User: The target is a TraR/DksA family transcriptional regulator.

Target sequence: MSLSNAQQENLKKRLEQMKQQIEEDLRHHNPGKLDAGAGEGDSVTNDVISHDTMAQYLHQHEEWQALQRAQARLAENIADICQECGVLIPFARLEAEPTAERCIACQEKMEAEQQRLHIHTHNSM

Starting nanobody, numbered sequentially along its chain: QLQLVESGGGLVQAGGSMRLSCAASRNIGVYIMGWHRQAPGKQRELVAKILARRTNYADSVKGRFTISRDNTKNTVYLQMNSLKVEDTAVYYCAARRLSTGKEYWGQGTQVTVSS

Model: All structures and changes in binding here come from computation, not measurement.

User: The first round is L51Y in the binder's CDR2, where leucine rests against target I78 and I81. How does tyrosine fare?

Model: It ranks worse, so the starting design remains the reference, the best so far. No reliable bound arrangement emerges to show new contacts. A plausible reason is that a large ring with a polar hydroxyl fits poorly against these isoleucines.

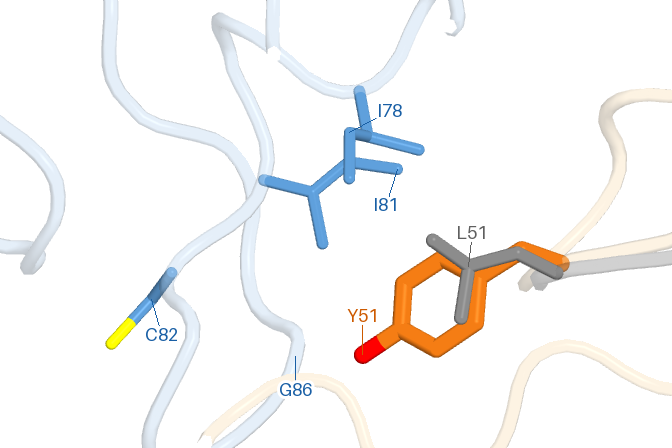
Binder swap L51Y, with the old side chain gray, the new one orange, and target I78, I81, C82 and G86 blue. Each close-up shows one of several predicted models, with close polar atoms joined by dashes; the description keeps to bonds found in a majority of the models.

User: In CDR1, V30 touches target C85. What does V30P do?

Model: Predicted binding is stronger, and this variant becomes the reference. P30 lies against target E84 as well as C85. Elsewhere, binder R97 gains a salt bridge to target E84, while binder I32 loses contact with target I78. Proline restricts the backbone, so it may hold CDR1 in a shape that suits this target loop.

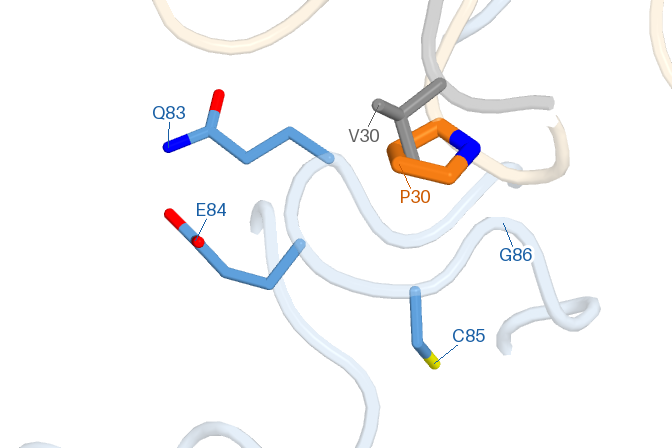
V30P beside target Q83, E84, C85 and G86.

User: R54 in CDR2 forms a salt bridge with target D80, hydrogen-bonds to S2 and the N77 backbone, and leans on S2 and I81. What about R54Q?

Model: That swap is expected to hurt, so R54 stays. Glutamine keeps the backbone hydrogen bond and adds one to the side chain of target N77, but the other contacts disappear. Being shorter and uncharged, it probably cannot make up for the lost salt bridge and packing.

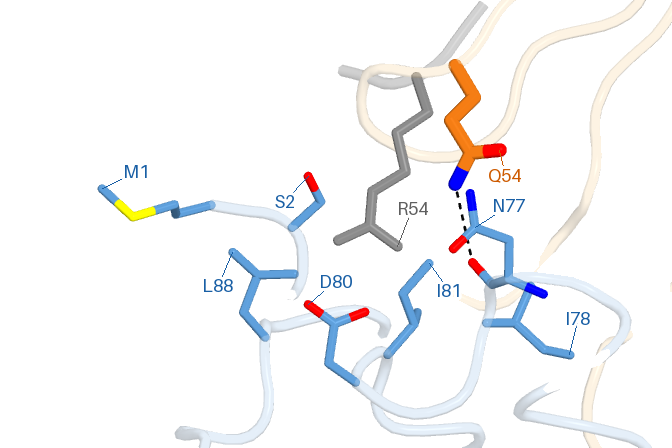
R54Q among target residues including S2, N77, D80 and I81.

User: And R54A, replacing that same partner of target D80?

Model: It ranks far worse than the reference, and the binder cannot be placed with confidence. Alanine has neither charge nor side-chain hydrogen-bonding groups, so it presumably gives up most of arginine's network.

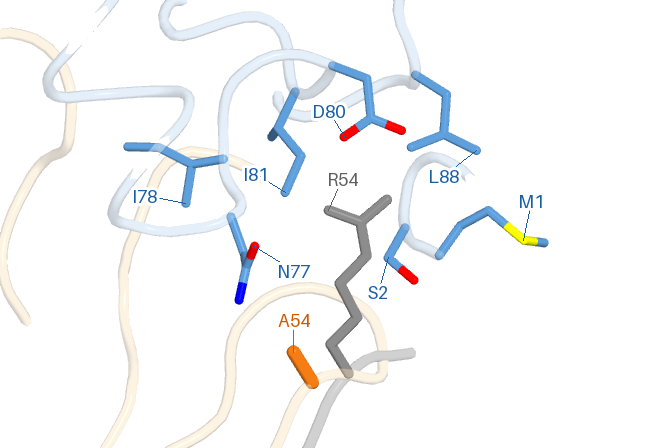
R54A with nearby target S2, N77, D80 and I81.

User: P30 now sits against target E84 and C85. How does P30R compare?

Model: It is predicted to weaken binding greatly, and proline is kept. The modelled complex is too uncertain to read contacts from. Although arginine could in principle pair with target E84, its bulk and the loss of proline's rigidity may matter more.

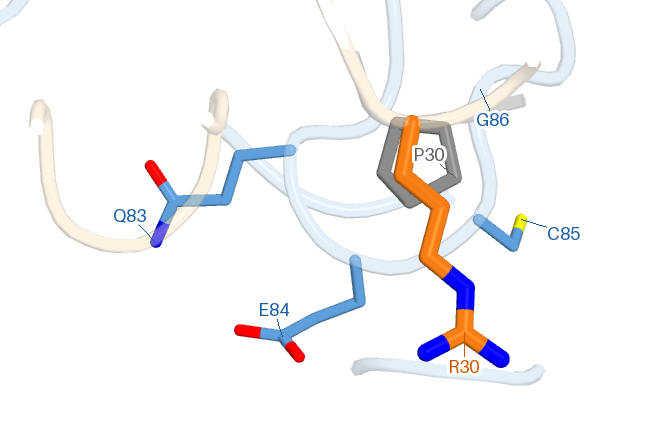
P30R next to the target stretch from Q83 to G86.

User: Binder I32, in CDR1, has no persistent target contact in the reference. What happens with I32V?

Model: The variant ranks worse and is set aside. Valine makes no lasting contact either, so the contacts do not explain the result.

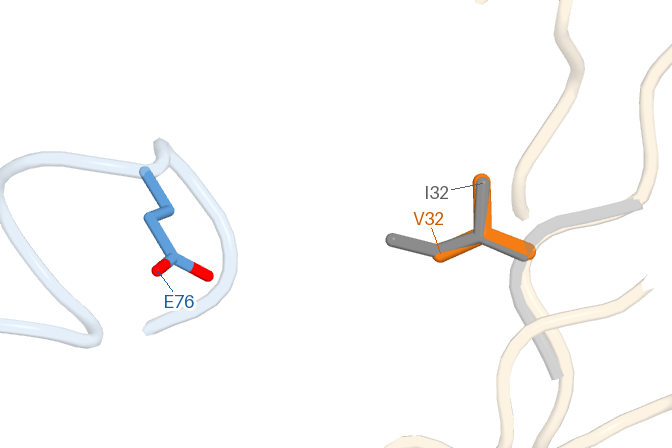
I32V shown with target E76.

User: Back at binder R54, with its links to target S2, N77, D80 and I81, what does R54S give?

Model: Weaker predicted binding, leaving the reference unchanged. There is no dependable picture of the new contacts. Serine can form hydrogen bonds, but like glutamine and alanine it lacks arginine's reach and charge, which is the likely common problem.

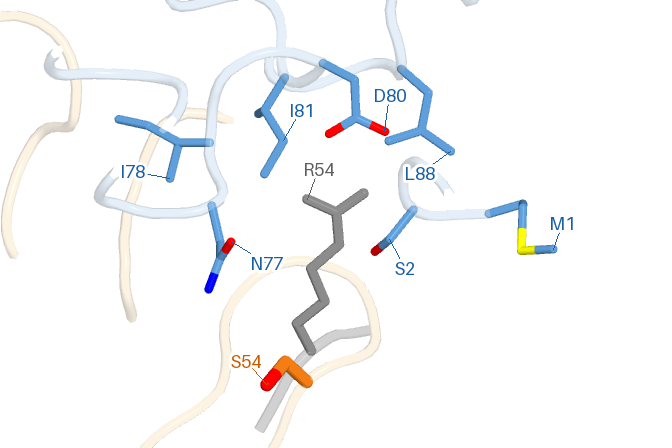
R54S near target S2, N77, D80 and I81.

User: In CDR3, R96 makes a salt bridge to E76 on a target helix. How does R96N rank?

Model: Far worse, so R96 is retained. The prediction does not settle on a binding arrangement. Asparagine is short and neutral, and losing the charge pair with the glutamate is the probable cost.

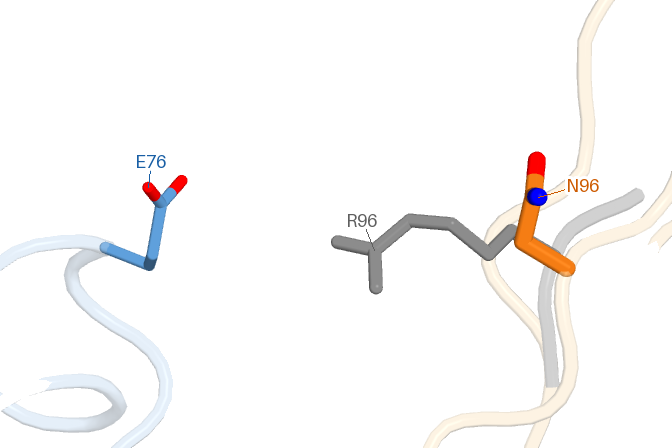
R96N alongside target E76.

User: This round repeats L51Y, now with P30 present. Leucine still contacts target I78 and I81. What is the result?

Model: The swap is predicted to be strongly deleterious and is dropped. Again the binder has no trustworthy placement. Tyrosine loses in both backgrounds, which suggests a local mismatch with this hydrophobic patch.

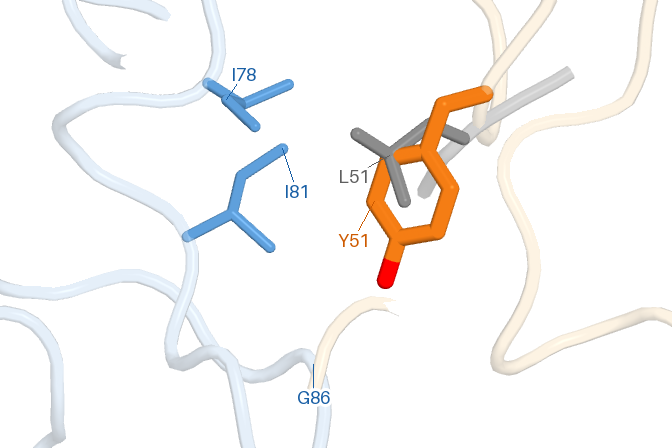
L51Y in the P30 background, with target I78, I81 and G86.

User: What if R96, the binder's partner for target E76, takes the swap R96Y?

Model: Predicted binding is much weaker, and arginine stays. No clear complex is available to inspect. Tyrosine is larger than asparagine but also uncharged, so size and hydrogen bonding alone seem unable to replace the salt bridge.

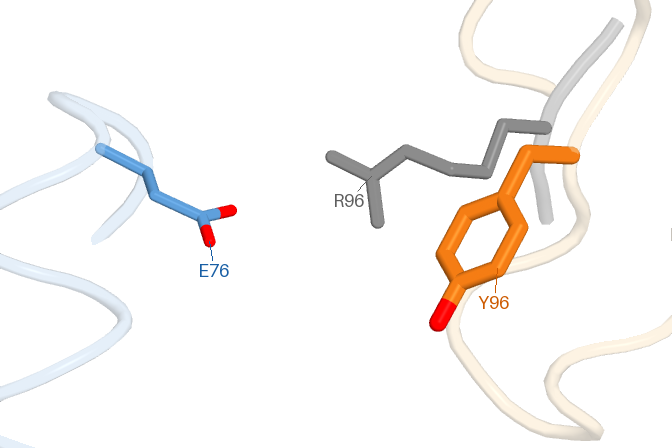
R96Y shown with target E76.

User: How about P30E, at the proline that touches target E84 and C85?

Model: It is expected to hurt badly, so the reference holds. Its contacts cannot be assigned reliably. Glutamate may be repelled by target E84, but since arginine also loses here, a need for a compact, rigid residue explains the series better than charge does.

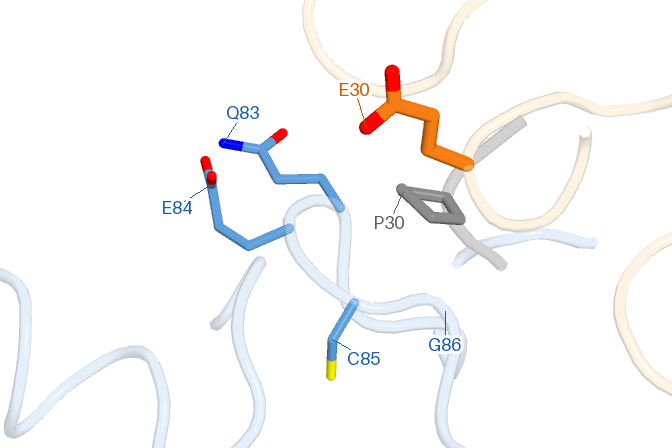
P30E beside target Q83, E84, C85 and G86.

User: R53 in CDR2 makes no consistent contact with the target. What does reversing its charge with R53D do?

Model: It is predicted to be beneficial, and the reference now carries V30P and R53D. Aspartate has no consistent target contact either, so direct interactions offer no explanation. An effect on loop shape or on the charge balance around binder R54 is possible, but speculative.

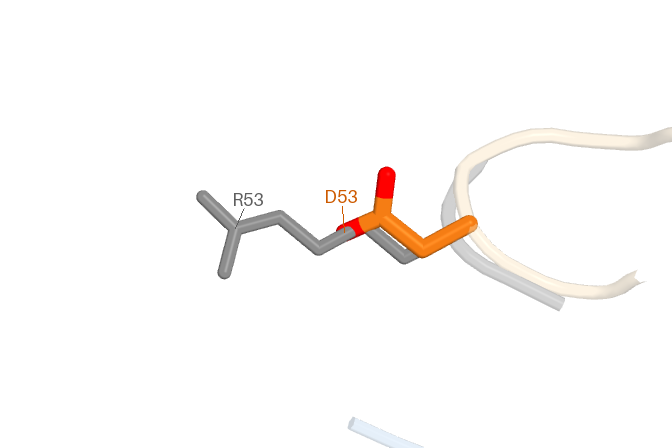
R53D, with no target residue close enough to be drawn.

User: G29 in CDR1 only grazes target C85 and G86. What is the prediction for G29F?

Model: It ranks far below the reference, so glycine remains. No convincing bound structure results. The phenyl ring may be too large for the space beside the target loop, or it may distort CDR1.

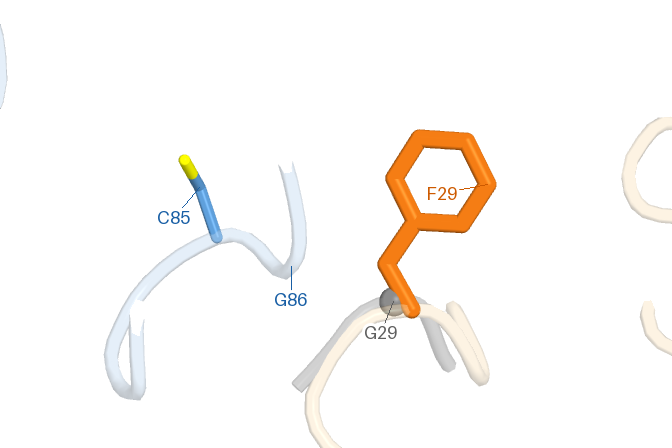
G29F near target C85 and G86.

User: And G29A, at that same light contact with target C85 and G86?

Model: This one is predicted to be neutral and is not carried forward. Alanine brushes the same residues just as lightly. The position apparently has room for a methyl group, though it gains nothing from one.

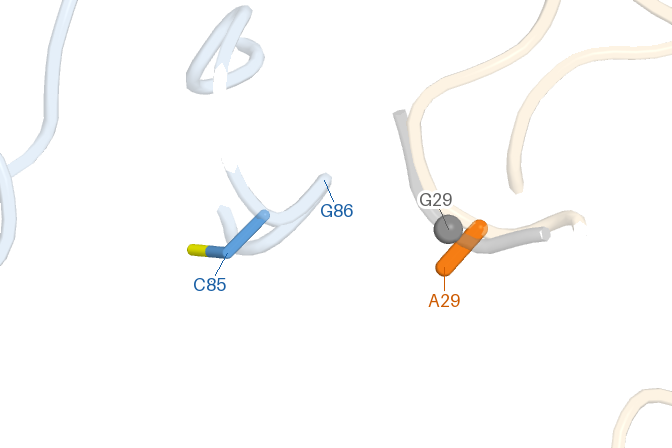
G29A near target C85 and G86.

User: L98 in CDR3 nestles against target I81 and Q83. How does L98R do?

Model: It is predicted to weaken binding sharply, and leucine is kept. Where the binder would sit is unclear. Arginine probably suits the spot poorly because it brings a long, charged side chain to the nonpolar surface of target I81.

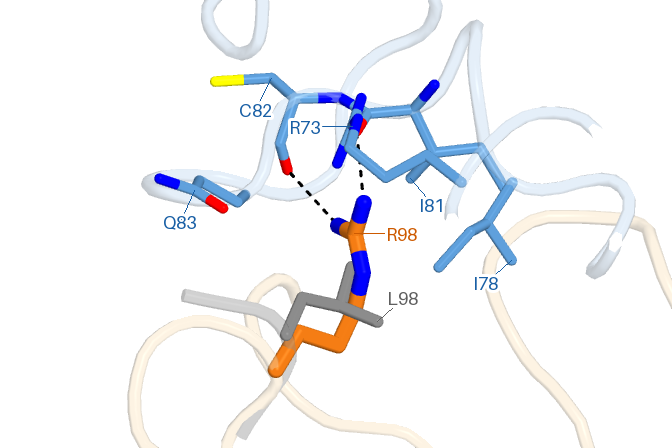
L98R with target R73, I78, I81, C82 and Q83.

User: What about L98D, putting the opposite charge where leucine meets target I81 and Q83?

Model: That also ranks far worse and is discarded, with no reliable contacts to examine. Since both charges lose, the simplest inference is that this position depends on leucine's hydrophobic packing.

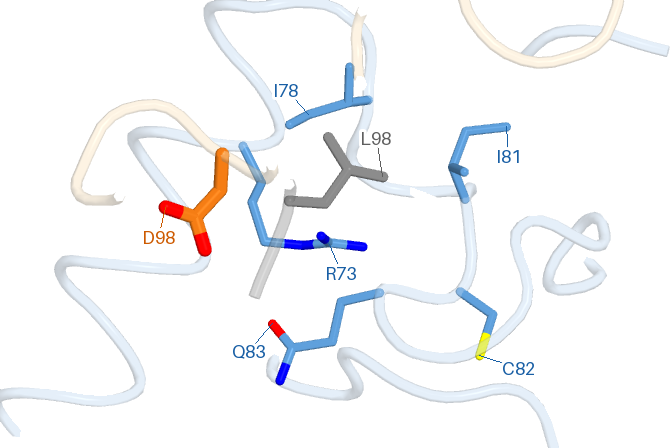
L98D with target R73, I78, I81, C82 and Q83.

User: The neighbouring binder residue, S99, lies against target Q83. What comes of S99T?

Model: Predicted binding is far weaker, so serine stays. The complex is too poorly defined to show why. Threonine keeps the hydroxyl but adds a methyl branch close to the backbone, which might crowd target Q83 or alter the CDR3 turn.

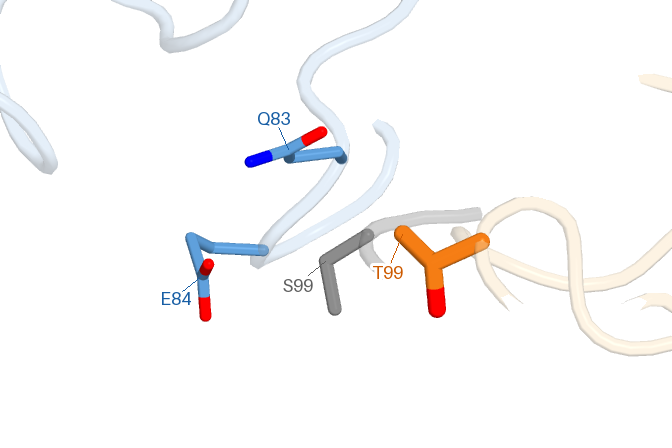
S99T beside target Q83 and E84.

User: Binder L51 still rests on target I78 and I81. How does L51I compare?

Model: It ranks better and becomes the reference. Isoleucine touches the same target residues, so no new partner accounts for the gain. It keeps leucine's size and nonpolar character, unlike tyrosine, and its different branching may fit the patch more closely.

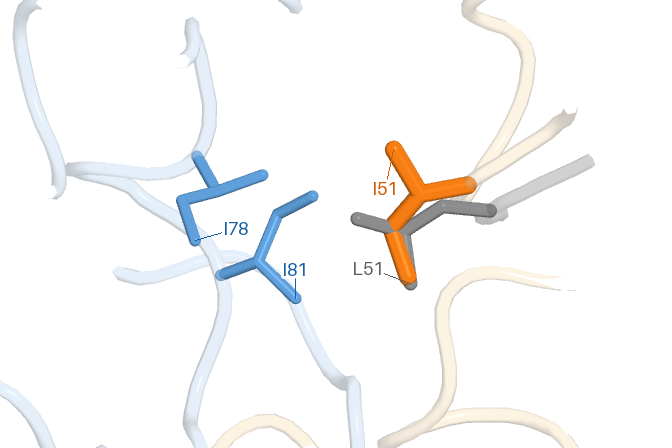
L51I against target I78 and I81.

User: Which design is best overall?

Model: The one combining V30P, R53D and L51I. It ranks far better than the start, and its interface is predicted with moderate confidence.

Its sequence: QLQLVESGGGLVQAGGSMRLSCAASRNIGPYIMGWHRQAPGKQRELVAKIIADRTNYADSVKGRFTISRDNTKNTVYLQMNSLKVEDTAVYYCAARRLSTGKEYWGQGTQVTVSS

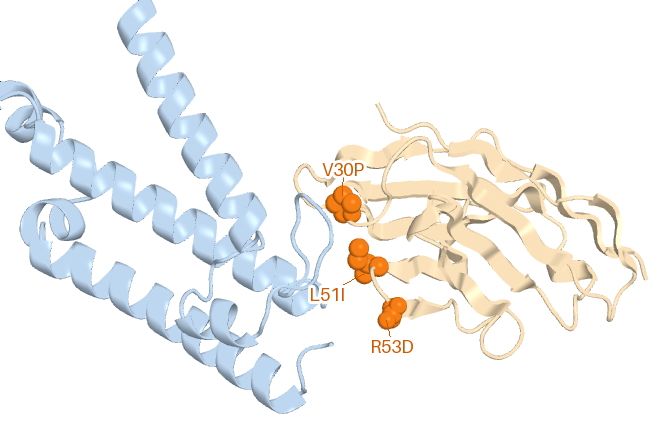
The whole final complex, with the target pale blue, the binder pale orange and the side chains that differ from the start as orange spheres.

User: What does this target want from a binder?

Model: The predictions favor close packing on a site made mostly of loops, with arginines meeting its acidic residues. Binder R54 pairs with target D80 while also reaching S2, N77 and I81, and binder R96 pairs with target E76. Binder R97 pairs with target E84, though no swap tests it directly.

For packing, they favor proline at binder position 30 against target E84 and C85, isoleucine at 51 against target I78 and I81, and leucine at 98 against target I81 and Q83. Small side chains suit binder positions 29, with glycine or alanine, and 99, with serine. Away from steady contacts, binder D53 and I32 are preferred for reasons that remain unclear.

The predictions argue against neutral replacements for binder R54 or R96, charged residues at 30 or 98, aromatic rings at 29 or 51, and even the small extra branch of threonine at 99.